The site on this target, an Mpv17-like protein 2 from Protostomia, posed a problem of nonpolar recognition. Its helices presented mostly aliphatic and aromatic side chains, which offer few hydrogen bonds to steer a partner, so a binder had to match them largely by shape. The structures and effects described here were all computed, with each predicted complex judged at its interface, and none was measured.

Target sequence: MSASKVMLKLDTLFTKYLLTTNVVTCGALLGIGDALVQGMNIAMTKDKKENFDYARTGRMIVIGLSLGPFNHYWYALLDKVIKGNSGKAVLHKILSDQFIAGPFFCSTFLCGLSFLEGKGMEGAIQEWKDKFLGIYFVDWMFWPAAQFVNFKFVPGKFRVAYVSTATLIWNSFLSYAKHRHVSPTEEDFR

Starting sequence of the 63-residue minibinder: SEREAKMFMTMGNIILHMTALVNAEEAAAKGEGGKEEYERNMQLARENFRQIAILPHQVMFQQ

In silico complex, binder last:
């Protein structure tokens, strides 16, 4: 009974209120992810002077809320234009995602965070120039595989929730790897 | 630069790996007529995967 009632509420959220659900999910998971990354950094650095930066988590929530509508409509578009889940269809979706959505997300994180930090447009552009290719390359190590699972097995209405969760996991892993003497070209992914 | 070239080569190997797997899947659907094409594409996929694993390690860990 309790599990059945929960499933009905989840079904309603993912059918009737899909856009709102995706936006809230994306914002909430990016905020949670940032809090986890900060907590890990504080714990792993031990005795560091750094305190939890609530403003940073707030900025990540804002970025997540901004990206939620894009994610929602992007996956709806991909599923409309490229039908089915054959190997060829999934390949086309992955490539479209990597060459269109990937650059957009990387740029939005870099420029958006810089702008929200008060660095202005000039600072945002400089941050992008400094970090974009490194972050984009590191994303190629994870996201094609993660998106294969998404486009092959995940129903269309859950794609944003899946991607937001995978982003949380990936960013947590990158933060851990950074502190274990593994240093990708770009260290902080959002 | 050399680092950027290795990055783009790795991206290319990922694409080629996935393409080879798709081609192998289509060949397998042909049955006996696709046997040689299947094996060729599986061999390509394995080679592309080895290049993917080697290059990211060199880029990520040997700075």
């Amino acid at each position: 009974m309790s599990a059945s009632k929960v499933m009905l509420k989840l079904d309603t959220l993912f059918t009737k209120y899909l856009l709102t659900t995706n936006v809230v999910t994306c914002g909430a998971l990016l905020g949670i992810g940032d809090a986890l990354v900060q907590g890990m950094n504080i714990a792993m650095t031990k005795d560091k002077k750094e305190n939890f930066d609530y403003a940073r988590t707030g900025r990540m929530i804002v970025i997540g809320l901004s990206l939620g509508p894009f994610n929602h409509y992007w996956y709806a578009l991909l599923d409309k234009v490229i039908k089915g889940n054959s190997g060829k269809a999934v390949l086309h979706k992955i490539l479209s995602d990597q060459f269109i959505a990937g650059p957009f997300f990387c740029s939005t994180f870099l420029c958006g965070l810089s702008f929200l930090e008060g660095k202005g447009m000039e600072g945002a552009i400089q941050e992008w120039k400094d970090k974009f290719l490194g972050i984009y390359f590191v994303d190629w190590m994870f996201w094609p595989a993660a998106q294969f699972v998404n486009f092959k097995f995940v129903p269309g209405k859950f794609r944003v929730a899946y991607v937001s969760t995978a982003t949380l996991i990936w960013n947590s892993f990158l933060s851990y790897a950074k502190h274990r003497h593994v240093s990708p070209t770009e260290e902080d992914f959002r | 630069s050399e680092r950027e070239a290795k990055m783009f080569m790795t991206m290319g190997n990922i694409i080629l790996h996935m393409t080879a797997l798709v081609n192998a899947e289509e060949a397998a659907a042909k049955g006996e007529g696709g046997k040689e094409e299947y094996e060729r594409n599986m061999q390509l996929a394995r080679e592309n995967f080895r290049q993917i694993a080697i290059l990211p390690h060199q880029v990520m860990f040997q700075q």

In the starting model, binder helix 1 ran from target Leu133 and Phe137, past Trp140, to Leu91 and Gly87. Helix 2 added contacts with target Phe137 and Met141. Each mutant was made from, and compared with, the best design at that point, called the parent. Replacements always refer to binder residues.

## Glu25Arg

When Glu25Arg was introduced, the complex was predicted to be much weaker. In the parent, Glu25 of helix 1 formed a hydrogen bond to the backbone of target Gly87, at one end of the site. A carboxylate can accept a hydrogen bond from a backbone amide, whereas arginine is a donor, longer and opposite in charge. That reversal may have been the cause, but the mutant could not be placed reliably on the target, so its contacts were unknown.

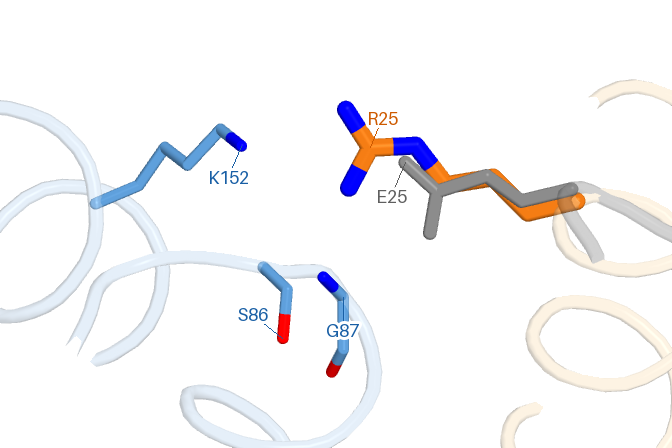
Glu25Arg laid onto the parent's pose near target Ser86, Gly87 and Lys152, with the old side chain gray, the new one orange and target residues blue. Each close-up shows one of several predicted models, with close polar atoms joined by dashes; some don't hold up in repeat predictions, and the text doesn't count them.

## Ile15Val/Val22Lys

For this binder, Ile15Val/Val22Lys was predicted to hinder binding severely. Both positions lay on helix 1, where Ile15 had rested against target Leu95, Phe99 and Trp140, and Val22 against Gly87, Lys88 and Leu91. No dependable model of the mutant complex emerged. Valine shortened the side chain at 15, while lysine brought a positive charge toward target Lys88. Charge repulsion was a plausible explanation, though neither replacement was tested alone.

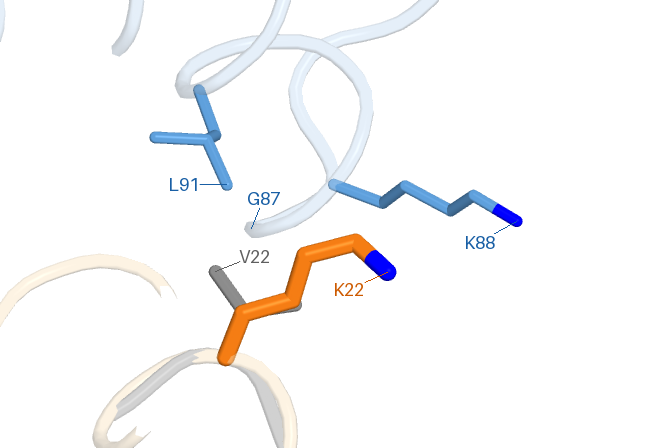
Val22Lys laid onto the parent's pose, with target Gly87, Lys88 and Leu91.

## Met11Phe

When Met11Phe was introduced into the parent, predicted binding was greatly weakened. Met11, on helix 1, had lain against target Trp140, and with phenylalanine there the binder's position became uncertain. Both residues are hydrophobic, but methionine is unbranched and can bend around neighboring rings. The rigid phenyl group probably could not fit the same space.

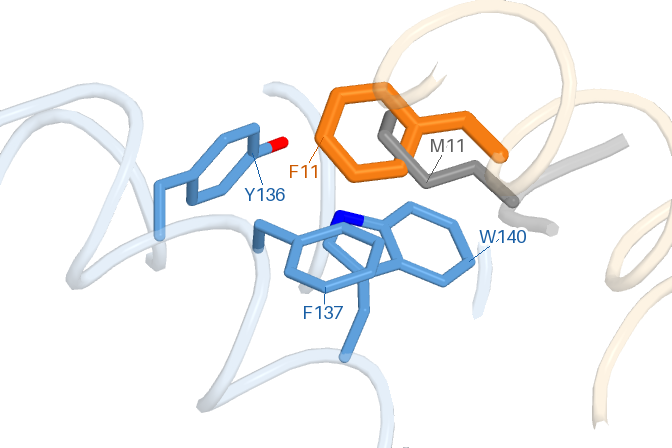
Met11Phe with target Tyr136, Phe137 and Trp140.

## Pro56Phe

Introduced into the parent, Pro56Phe produced a large gain in predicted binding. Pro56, on helix 2, had touched only target Met141. Phe56 kept that contact and also reached Phe137, suggesting that the larger ring covered nonpolar surface that proline had left open.

Helix 1 gained contacts as well: binder Met11 now met target Tyr136 and Phe137, and binder Met18 met Pro144. The benefit therefore seemed to extend to how the whole binder was seated. This mutant became the parent.

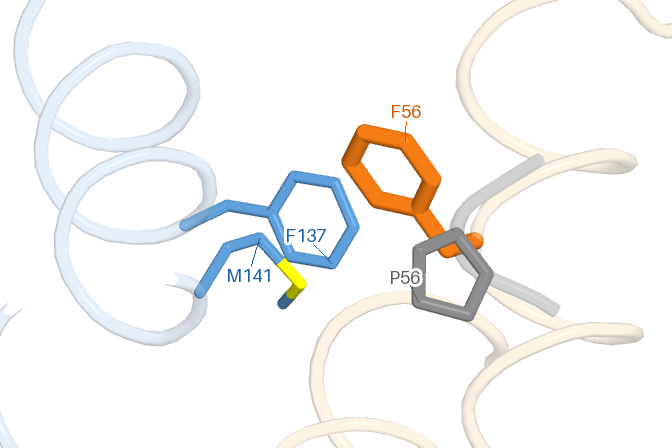
Pro56Phe with target Phe137 and Met141.

## Glu4Pro/Ile15Thr

Relative to the parent, Glu4Pro/Ile15Thr made the design a better predicted binder. Pro4 lay against target Leu133, as Glu4 had. Thr15 kept the contact with Leu95 but gave up those with Phe99 and Trp140, and binder Thr10 lost touch with target Met141.

The contacts thus did not explain the gain. Proline is often tolerated in the first turn of a helix, and here it removed a charge beside a leucine, which may have helped, but the credit could not be divided. Both replacements were carried forward with Phe56 in the new parent.

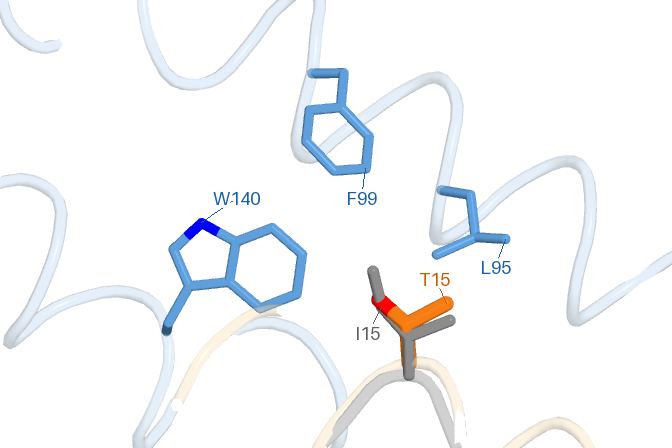
Ile15Thr with target Leu95, Phe99 and Trp140.

## Phe8Trp

In the Phe8Trp mutant, predicted recognition of the target was about equal to the parent's. Phe8, on helix 1, had leaned on target Leu133, and the larger indole reached Tyr136 as well. The position apparently had room for a bigger ring, but the added contact brought no clear benefit, and the parent was kept.

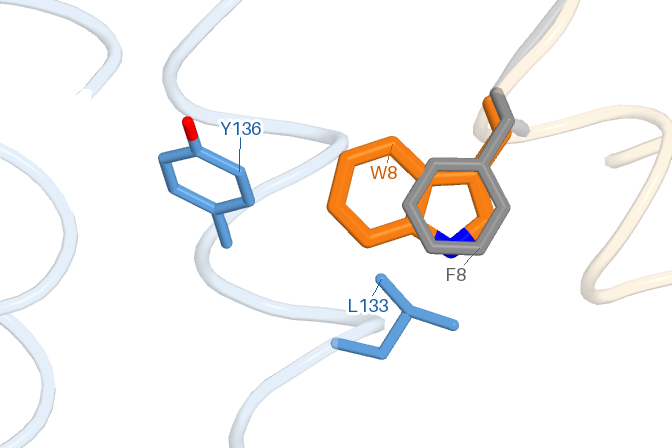
Phe8Trp with target Leu133 and Tyr136.

## Met7Ala/Met11Pro

With Met7Ala/Met11Pro, the modelled complex was far weaker. Ala7 still touched target Phe137 but no longer reached Leu133, while Pro11 kept Phe137 and Trp140 and lost Tyr136. Binder Pro4 and Phe8 also came away from Leu133, and Phe56 from Phe137, although Thr10 regained Met141.

Both replacements shortened long nonpolar side chains, and proline within a helix also removes a backbone hydrogen bond. Either could have loosened the start of helix 1 from the target.

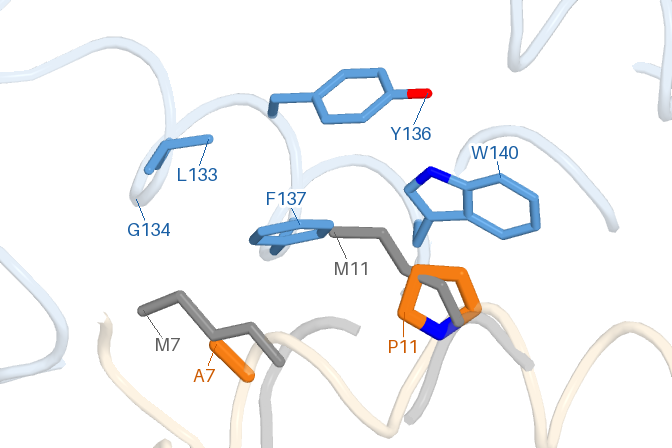
Met11Pro and Met7Ala with target Leu133, Gly134, Tyr136, Phe137 and Trp140.

## Met11Ser

On its own, Met11Ser was computed to hinder binding strongly. Ser11 remained beside target Phe137 and Trp140 but lost Tyr136, and the binder shifted. Its Pro4, Met7 and Phe8 all left Leu133, while Met7 picked up Val138, Phe8 picked up Phe137, and Thr10 picked up Met141.

A small polar side chain presumably could not fill the space among the aromatic rings. Together with Met11Phe, this suggested that the site needed methionine's combination of length, flexibility and nonpolar character.

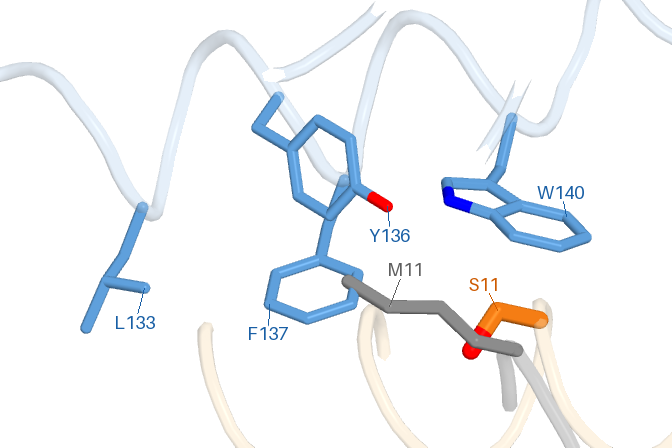
Met11Ser with target Leu133, Tyr136, Phe137 and Trp140.

## Phe8Pro/Met11Gln

When Phe8Pro/Met11Gln was introduced into the parent, predicted binding was sharply weakened. Phe8 had contacted target Leu133, and Met11 had contacted Tyr136, Phe137 and Trp140, but the mutant gave no trustworthy binding arrangement. Glutamine is close to methionine in length, yet its amide is costly to bury without hydrogen-bond partners. Proline at 8 could also have distorted helix 1, so the loss could not be assigned to glutamine alone.

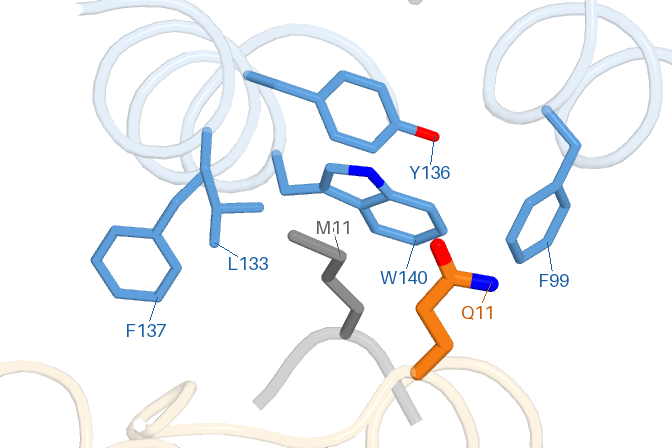
Met11Gln laid onto the parent's pose, with target Phe99, Leu133, Tyr136, Phe137 and Trp140.

## Phe8Tyr

Introduced into the parent, Phe8Tyr produced essentially no net change in predicted binding. Tyr8 sat against target Leu133 just as phenylalanine had, while binder Met60 on helix 2 slipped off target Phe137 at no evident cost. As with tryptophan, position 8 seemed indifferent to which aromatic ring it carried. The parent retained Phe8.

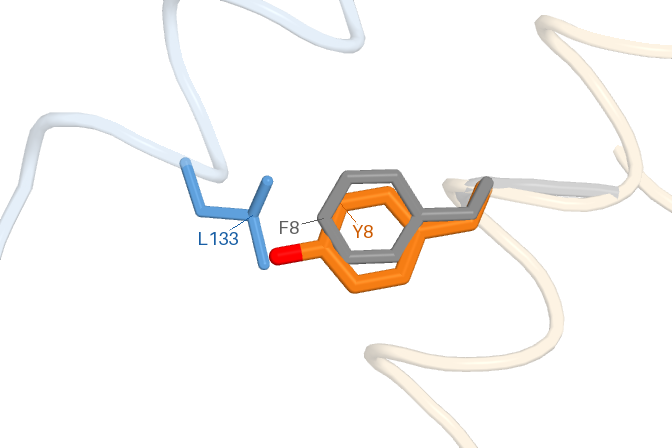
Phe8Tyr with target Leu133.

## Val22Ile/Phe61Tyr

Relative to the parent, Val22Ile/Phe61Tyr made the design a poorer predicted binder. Ile22 stayed against target Gly87 and Leu91 but lost Lys88. On helix 2, residue 61 only grazed Val182 in a target loop, whether it was phenylalanine or tyrosine.

The change in contacts pointed tentatively to position 22, where an extra carbon may have fitted poorly against the target helix. An effect of Tyr61 could not be excluded.

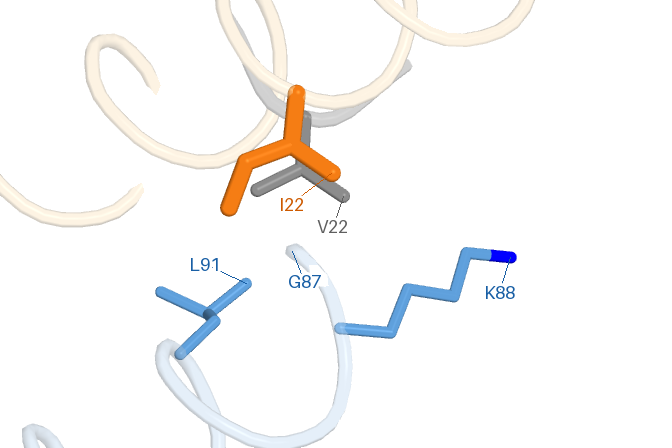
Val22Ile with target Gly87, Lys88 and Leu91.

## Val59Ile

In the Val59Ile mutant, modelled recognition of the target roughly matched the parent's. Both side chains met target Phe137 from helix 2, and the neighboring binder Met60 lost its contact with that ring. Either branched aliphatic residue appeared adequate here, and the replacement was not carried forward.

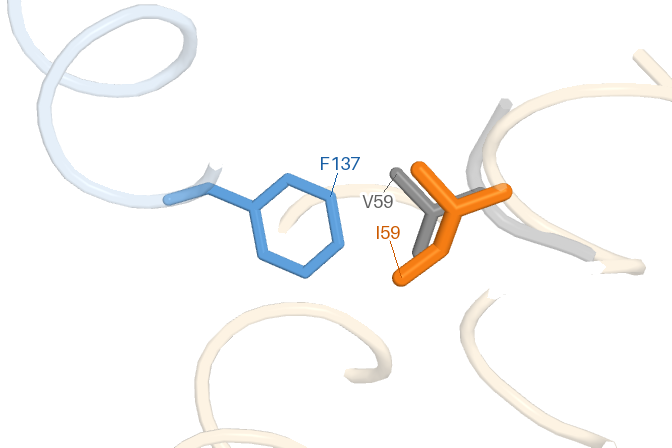
Val59Ile with target Phe137.

## Phe8Tyr/Met60Arg

When Phe8Tyr/Met60Arg was introduced, the predicted complex was weaker. Tyr8 again lay on target Leu133. Met60 had bridged target Phe137 and the loop residue Ser183, whereas Arg60 left both and merely brushed His181.

Since Phe8Tyr alone had been neutral, Met60Arg was the likely cause. Neutral mutants had also lost the contact between residue 60 and Phe137, so the cost more probably came from leaving Ser183 or from placing a charge beside the nonpolar patch.

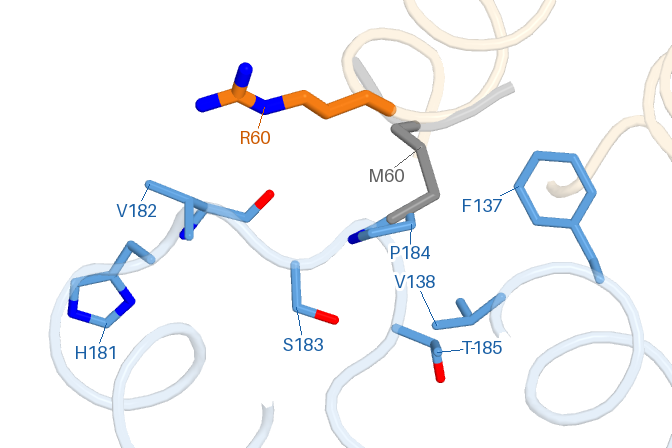
Met60Arg with target Phe137, Val138 and the stretch from His181 to Thr185.

## Thr15Phe/Met18Trp

For this binder, Thr15Phe/Met18Trp was expected to hinder binding greatly. Phe15 touched only target Leu95, as threonine had. Trp18 kept Pro144 but traded Leu91 and Ile94 for Ala145 and Phe148. New contacts also formed between binder Ile14 and target Met141, binder Thr19 and target Leu91, and binder Glu26 and target Lys88.

These additions did not compensate. The bulky rings may have disturbed the fit of the middle of helix 1, although their separate effects were unknown.

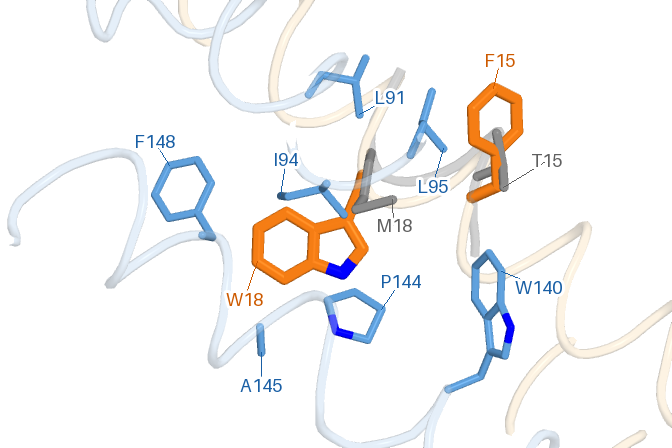
Met18Trp and Thr15Phe with target Leu91, Ile94, Leu95, Trp140, Pro144, Ala145 and Phe148.

## Thr10Met

When Thr10Met was introduced into the parent, computed binding was much reduced. Met10, on helix 1, kept threonine's contact with target Phe137 and added Met141, so the contacts offered no direct explanation. Binder Phe56 already used those same target residues, and a longer side chain at 10 may have crowded it.

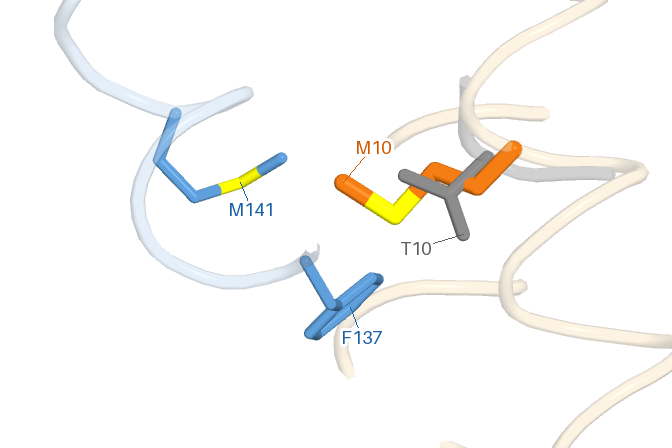
Thr10Met with target Phe137 and Met141.

## What the predictions favored

The best design was Glu4Pro/Ile15Thr/Pro56Phe. It was predicted to bind far better than the starting design, and its interface was modelled with confidence.

Final sequence: SERPAKMFMTMGNITLHMTALVNAEEAAAKGEGGKEEYERNMQLARENFRQIAILFHQVMFQQ

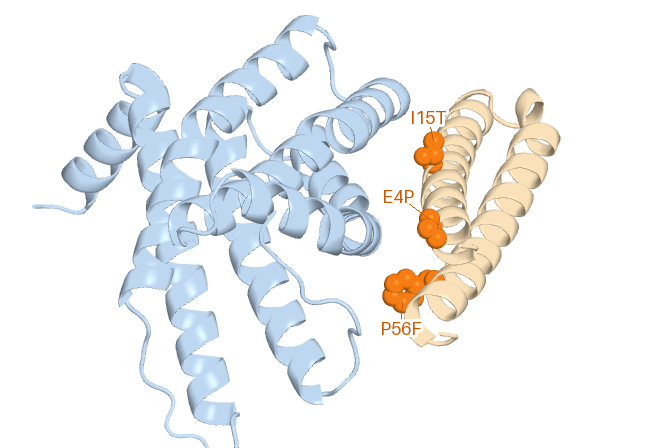
The final complex, with the target pale blue, the binder pale orange and side chains that differ from the start shown as orange spheres.

The predictions favored a nonpolar face built around target Phe137, which binder Met7, Thr10, Met11, Phe56, Val59 and Met60 all touched. The clearest preferences were for flexible methionine at 11, against target Tyr136, Phe137 and Trp140, and for phenylalanine over proline at 56, spanning Phe137 and Met141. Threonine was preferred to methionine at 10, and methionine apparently to arginine at 60. Position 8 accepted phenylalanine, tyrosine or tryptophan, and position 59 valine or isoleucine.

Along helix 1, Ile14 covered target Trp140, while Met18 and Val22 flanked target Leu91. Pro4 and Thr15 were favored as a pair. Arginine at 25 was disfavored, although the Glu25 hydrogen bond did not feature in the final model. Paired replacements also argued, less directly, against proline at 8 or 11, bulky rings at 15 and 18, and lysine or isoleucine at 22. Overall, the predictions favored side chains sized to the available space, and extra contacts alone were no guide to a better design.